The target was a T9SS type A sorting domain-containing protein from a Flavobacteriales bacterium, or possibly one domain of it: MKRTLPHLLRSVSLLSLLAISAPAFSGSGECKTTANMNVQCSRASALLQIHVGNCKKIGKVVMQITDTQGRVLYREEGKAMTGELVRRLDKGVFPRGTHTLTVVAKDFAITQRFTIE

The starting design was a 93-residue minibinder: QEIEELEKIFTEDDEYIYHMDLYKGPDPNDPSKTIYEVDAYVYDKKDPSEPVAYFGVYSEMDKLIKEGKTIEEAVEIIKEKIRKEIEEDEEEQ

Computed backbone of the complex, before any changes:
């Protein structure tokens, strides 16, 4: 059993209950599907929040933020010890404009654009 | 309510340095409620240039604070759990 199922109980919806034959998966699928990523860059927050979820331990990971010209503005390597990785970065160190976040691990790669106003 | 960083906590043991950022923000399941979370970044003392392990969104922090533990008490408990997780990961190698 995975020790990190923090999303499992977040969606206590009737639809999840109605799918009782498959215990209320907060998402769908098994660990054979793609990991997910959510990037929150609210005007009201000083923080850029990055949340990566995976059904098994993420492991070695490289995170990179590039500008529209492909210049690397931020790079970090590490090892995510669960199926969840959260990073909260100071939004003020990045210029305004569109950026690309790339997260690469052994079993997945996710790329997502976000804008700093 | 936005996510707010309350405190940066630095502690260590014989092999590792632990950076724990304490946050307060809206509960993802009920945004009208507030929860406490900690993000932990672990560095190897022999090569502290980059984190060797991440432990994000530690919801146990919220439970400990609401049970009346001090931040210091909660941090020590979470640090022990983090060290155990690292040791278990090394055993799987």
């Amino acid at each position: 059993m995975k020790r990190t199922l923090p999303h499992l109980l977040r969606s206590v919806s009737l639809l999840s209950l109605l799918a009782i034959s498959a215990p209320a998966f907060s998402g769908s699928g098994e660990c054979k599907t793609t990991a997910n990523m959510n990037v929150q860059c609210s005007r009201a927050s000083a923080l850029l929040q990055i949340h990566v979820g995976n059904c098994k331990k993420i492991g070695k990971v490289v995170m990179q933020i590039t500008d529209t010209q492909g210049r690397v503005l931020y790079r970090e390597e590490g090892k995510a010890m669960t199926g969840e990785l959260v990073r909260r970065l100071d939004k003020g160190v990045f210029p305004r404009g569109t950026h690309t976040l790339t997260v690469v691990a052994k079993d997945f790669a996710i790329t997502q654009r976000f804008t700093i106003e | 309510q936005e996510i707010e960083e309350l405190e940066k906590i630095f502690t260590e043991d014989d092999e590792y340095i632990y950076h724990m950022d304490l946050y307060k923000g809206p509960d993802p399941n009920d945004p009208s409620k507030t929860i406490y979370e900690v993000d932990a970044y672990v560095y190897d003392k022999k090569d502290p240039s980059e984190p060797v392990a991440y432990f994000g969104v530690y919801s146990e922090m919220d439970k400990l604070i609401k049970e009346g533990k001090t931040i210091e008490e909660a941090v020590e408990i979470i640090k022990e759990k983090i060290r155990k997780e690292i040791e278990e990961d090394e055993e799987e190698q």

The site lay on the target's strands and neighboring loops. The binder's Tyr54, in its fourth strand, made backbone hydrogen bonds with target Lys79 and Met81, hydrogen-bonded to Glu76, and packed against Val61, Leu85 and Arg87, among others. Binder Glu37 and Asp39 formed salt bridges with target Arg88, and binder Asp89 with target Lys57 and Lys79. Every structure and binding effect described here was computed, not measured.

## Mutant 1

Together, E50G, Y54G and E85I were predicted to diminish binding. No reliable pose emerged. Losing the ring of binder Tyr54 was the likeliest cause, since the other replaced residues had hardly engaged the target.

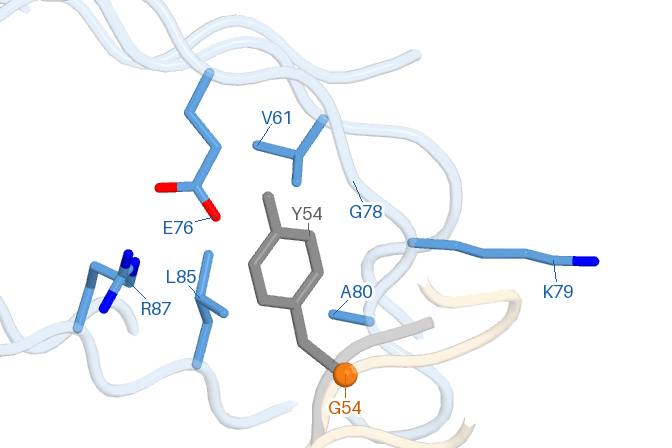
Y54G near target Val61, Glu76 and Leu85, with the old side chain gray, the new orange and target residues blue. Throughout, dashed lines are the polar contacts of just the one model drawn; some don't hold up in repeat predictions, and the text doesn't count them.

## Mutant 2

With N29K, Y41I and E85I, predicted binding was essentially unchanged. Binder Ile41 could not keep tyrosine's hydrogen bond to target Arg87, while binder Ile85 gained packing on target Met81. Loss and gain may have offset each other.

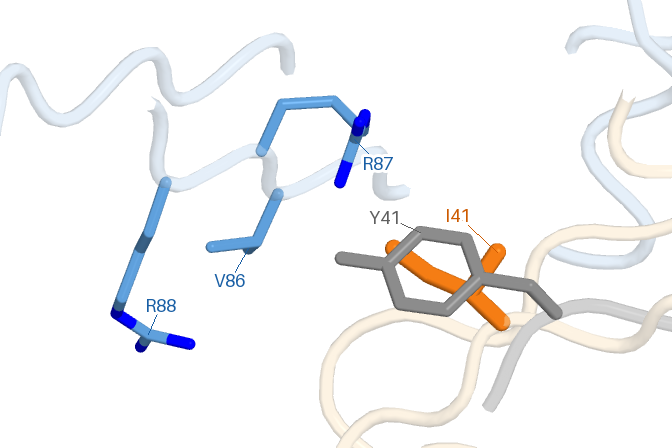
Y41I beside target Val86, Arg87 and Arg88.

## Mutant 3

E37N, D39S and E88R left the modelled interaction about as strong. Both salt bridges to target Arg88 vanished, and binder Ile3 settled against target Gln49. Those charge pairs seemed dispensable here, and the starting design remained the current lead.

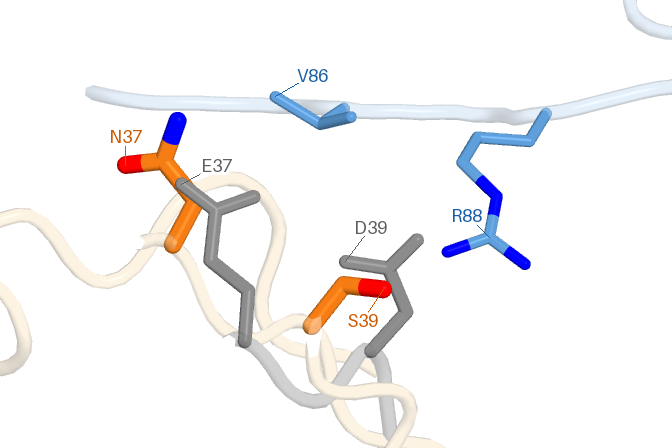
D39S and E37N near target Val86 and Arg88.

## Mutant 4

P51A was predicted to boost binding greatly, making this the current lead. Neither residue held a steady contact, but the binder's fourth strand slid along the target. Binder Ala53 now bonded to the backbone of target Lys79, and binder Phe55 took over much of Tyr54's berth, reaching target Met63. Removing a rigid proline may have permitted the move.

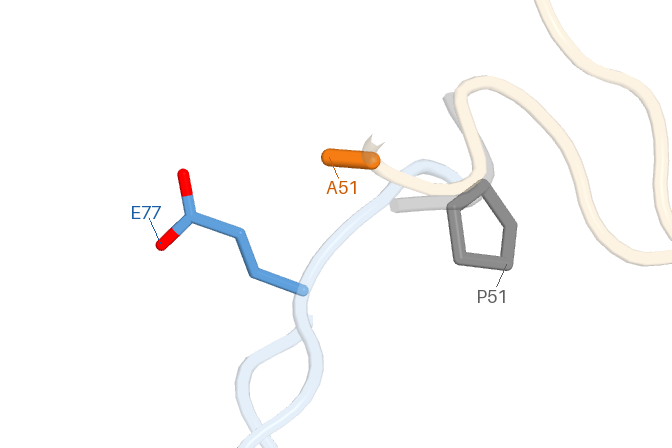
P51A near target Glu77, with the old binder laid onto the new pose.

## Mutant 5

The modelled interaction got weaker with Y58N. Binder Tyr58 had only grazed target Met81, and asparagine brushed Val86 and Arg88 in a different pose. Such faint contacts explained little.

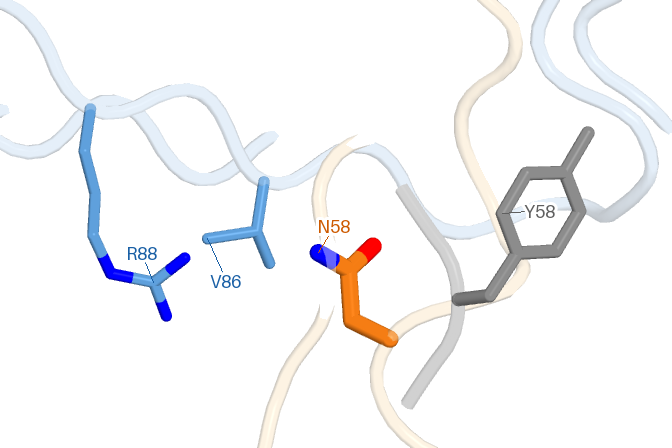
Y58N near target Val86 and Arg88, with the old binder overlaid on the new pose.

## Mutant 6

Y54W was predicted to bind far more weakly. Tyrosine had rested on target Lys79 and Met81, whereas tryptophan reached Met63, Glu76, Leu85 and Arg87. Binder Phe55 lost target Met63 and Glu76, and binder Ala53 lost its backbone bond. The larger ring apparently gained contacts at its neighbors' expense.

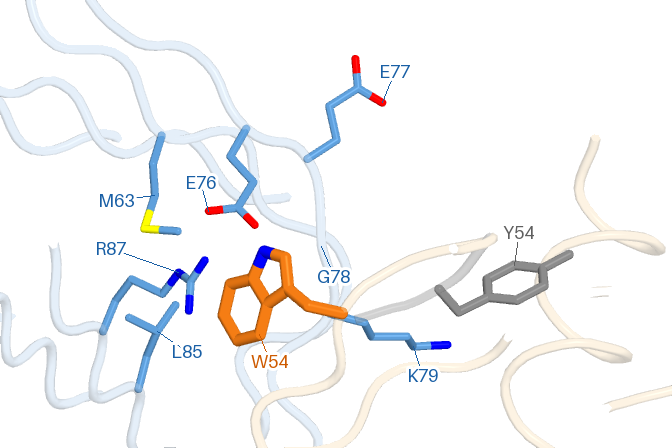
Y54W among target Met63, Glu76, Leu85 and Arg87, with the old binder overlaid on the new pose.

## Mutant 7

Under I17K, D21K and V52P, the modelled interface deteriorated sharply. Neither lysine engaged the target, and binder Pro52, like valine, only skimmed target Glu76 and Glu77. Binder Phe55 slipped off target Met63, but no single substitution could be blamed.

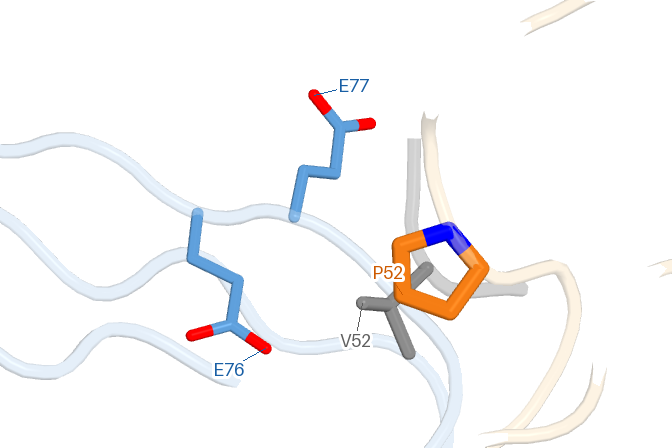
V52P beside target Glu76 and Glu77.

## Mutant 8

Predicted binding was reduced by F55M. Methionine kept the backbone bonds to target Lys79 and Met81 and picked up Ala80, but gave up Met63, Glu76 and Glu77. A flexible chain probably covered this surface less well than a flat ring.

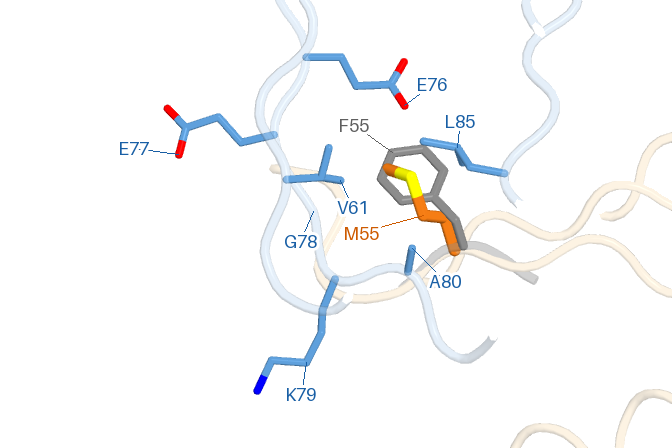
F55M among target Glu76, Gly78, Ala80 and Leu85.

## Mutant 9

Y54V made the modelled interaction much weaker. Valine still packed on target Met81 but no longer on Lys79, and binder Phe55 lost its backbone bond to Met81. The short, branched side chain seemed to support the strand pairing poorly.

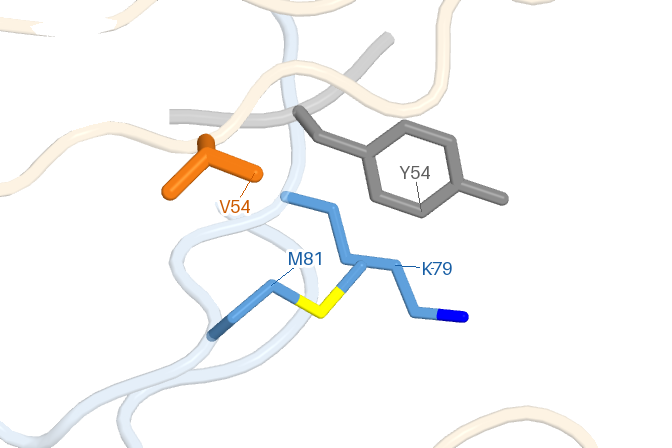
Y54V beside target Lys79 and Met81.

## Mutant 10

The modelled interface improved with G25Q, V52P and A53M, and this mutant became the current lead. Binder Pro52 took over the backbone bond to target Lys79, binder Met53 packed on target Met81, and binder Gln25 made no steady contact. Binder Tyr54 moved onto target Val61 and Met63 as Phe55 withdrew. Since V52P had also appeared in mutant 7, its value probably depended on its companions.

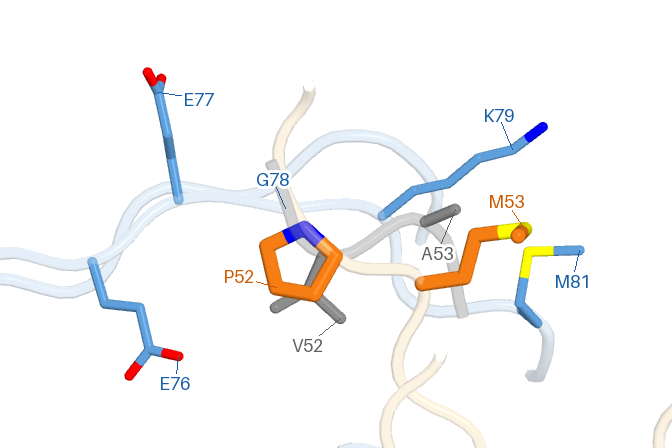
V52P and A53M near target Lys79 and Met81, with the old binder overlaid on the new pose.

## Mutant 11

I3V, P52V and E72K were predicted to diminish binding severely. Binder Val3 traded target Arg88 for Gln49, binder Val52 lacked proline's backbone bond to target Lys79, and binder Lys72 stayed clear. Binder Tyr54 also left target Arg87. Looser strand pairing was one plausible cause.

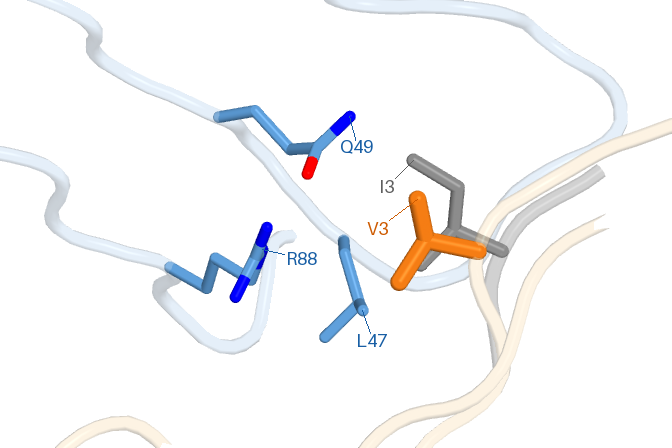
I3V near target Leu47, Gln49 and Arg88.

## Mutant 12

With A51E, predicted binding was greatly reduced. Like alanine, the glutamate only grazed target Glu77, and it found no positive partner. The strand slipped, passing the backbone bond with target Lys79 from binder Pro52 to Met53, which lost its packing on target Met81. Repulsion between the glutamates may have contributed.

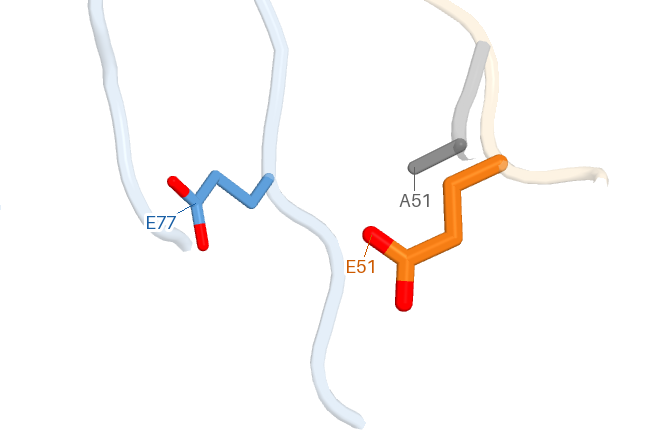
A51E beside target Glu77, with the old binder overlaid on the new pose.

## Mutant 13

Q1I, Y41Q and D89W made no real difference to predicted binding. Binder Ile1 lay free, and binder Gln41 lost tyrosine's hydrogen bond to target Arg87. Binder Trp89 replaced salt bridges to target Lys57 and Lys79 with packing, while binder Glu92 paired with Lys57, perhaps compensating.

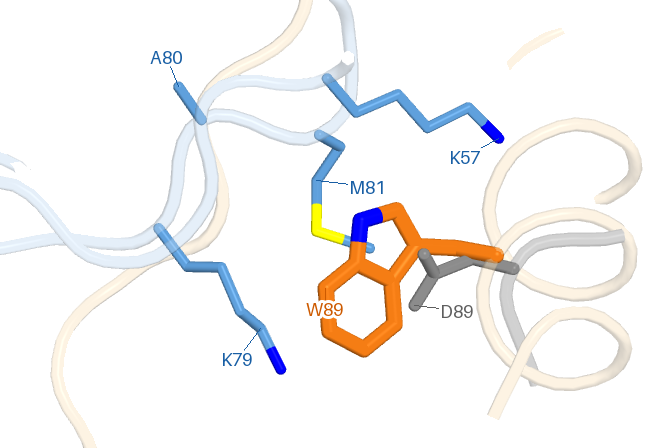
D89W near target Lys57, Lys79 and Met81, with the old binder overlaid on the new pose.

## Mutant 14

The mutant carrying Y41V, M53A and E92F was predicted to bind more weakly. Binder Val41 scarcely reached target Arg87, and binder Phe92 found no partner. Binder Ala53 exchanged packing on target Met81 for backbone bonds to Glu77 and Lys79, and binder Tyr54 left target Val61 and Met63. Methionine may have helped hold the strand in place.

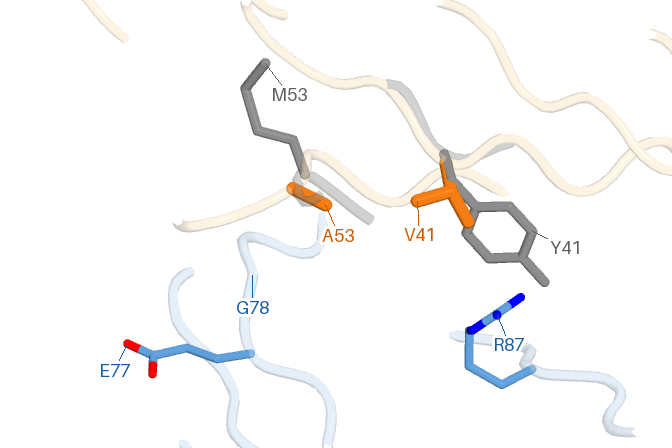
M53A and Y41V near target Glu77, Gly78 and Arg87, with the old binder overlaid on the new pose.

## Mutant 15

Q1N caused the modelled interface to deteriorate markedly. Only a glancing contact with target Ala44 disappeared, too little to explain the result.

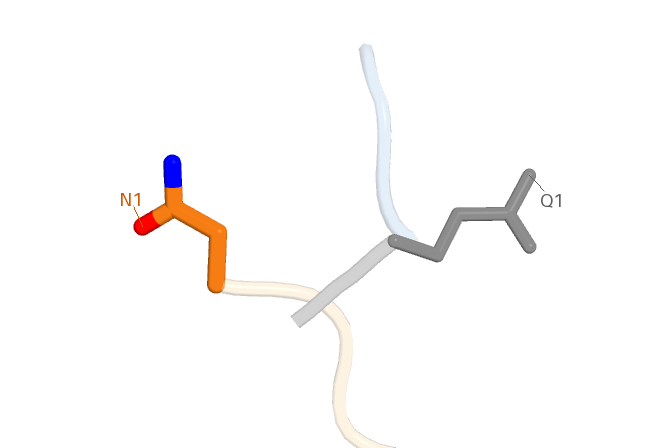
Q1N, with the old binder overlaid on the new pose and no target residue close enough to draw.

## Mutant 16

Combining Q1N, A51E and S59K improved predicted binding and gave a new current lead. This time binder Glu51 formed a salt bridge with target Lys60, though it still lay against the like-charged Glu77. Binder Pro52 gained packing on target Gly78, and binder Tyr41 lost its hydrogen bond to target Arg87.

Binder Asn1 and Lys59 had no steady contacts. Q1N and A51E had each been harmful alone, so the benefit seemed to depend on context, and S59K was never tested separately.

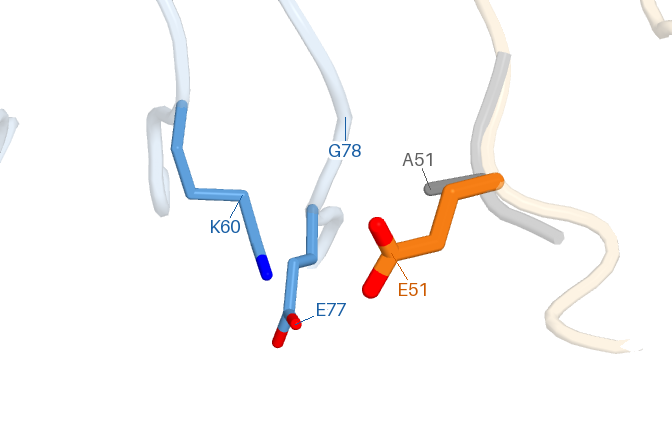
A51E with target Lys60, Glu77 and Gly78.

## Mutant 17

Predicted binding held roughly steady with Y41I, V57L and Y58N. Binder Leu57 lost valine's packing on target Val86 and its backbone bond to Glu84, while binder Ile41 and Asn58 made only faint contacts. Binder Glu51 escaped the like charge of target Glu77, and binder Ile3 gained target Leu47, possibly balancing the losses. The current lead stayed.

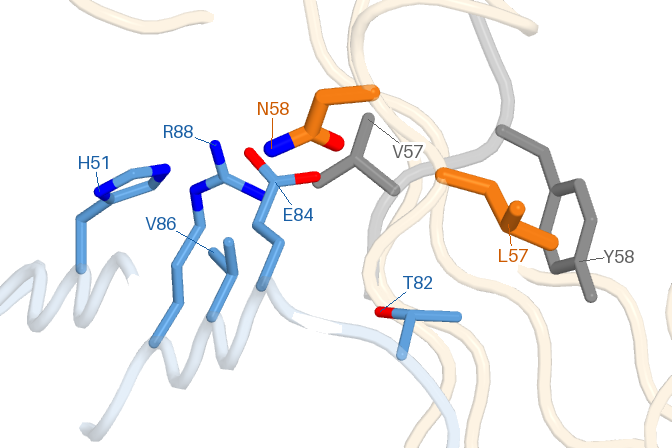
V57L and Y58N near target Thr82, Glu84, Val86 and Arg88.

## Mutant 18

The modelled interaction became far weaker with Y54H, F55L and E92Q. Binder His54 hydrogen-bonded to target Glu76 and Arg87 but lost Val61, Met63, Ala80, Leu85 and the backbone bond to Met81. Binder Leu55 still packed on target Met81, while salt bridges from binder positions 39, 51 and 92 disappeared. The smaller, more polar ring probably suited the hydrophobic patch poorly, though its effect was not isolated.

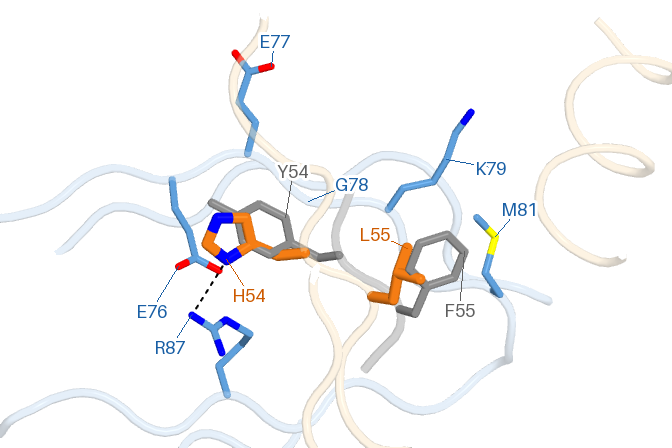
Y54H and F55L near target Glu76, Lys79, Met81 and Arg87, with the old binder overlaid on the new pose.

## What the predictions favored

Mutant 16 was the best design overall, predicted to bind far more tightly than the start, with a confidently modelled interface. It carried Q1N, G25Q, P51E, V52P, A53M and S59K: NEIEELEKIFTEDDEYIYHMDLYKQPDPNDPSKTIYEVDAYVYDKKDPSEEPMYFGVYKEMDKLIKEGKTIEEAVEIIKEKIRKEIEEDEEEQ

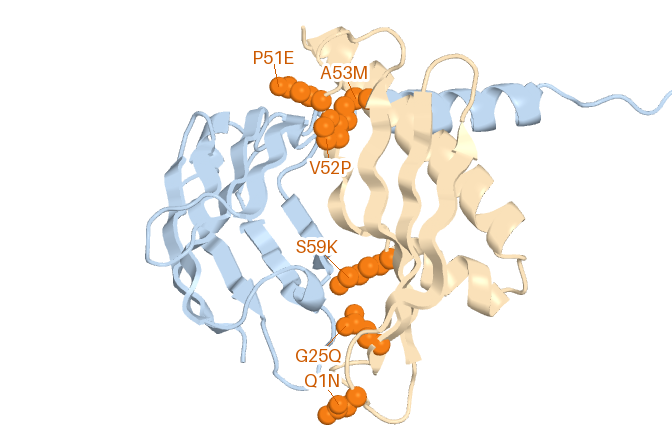
The final complex, with the target pale blue, the binder pale orange and side chains that differ from the start as orange spheres.

Above all, the predictions favored a binder strand paired with the backbone of target Lys79 and Met81. Tyrosine at binder position 54 carried the final interface, covering target Val61, Met63 and Leu85 while hydrogen-bonding to Glu76. Around it, the best model had proline at 52 against target Gly78, with methionine at 53 and phenylalanine at 55 on target Met81.

At the rim, acidic binder residues met positive charges on the target: Glu51 with Lys60, Glu37 and Asp39 with Arg88, Asp89 with Lys57 and Lys79, and Glu92 with Lys57. Some of these pairs seemed replaceable, as did binder Tyr41.

The predictions argued against replacing binder Tyr54, whether with smaller or larger residues, against losing the ring at 55, and against placing an acid near target Glu77 without a positive partner.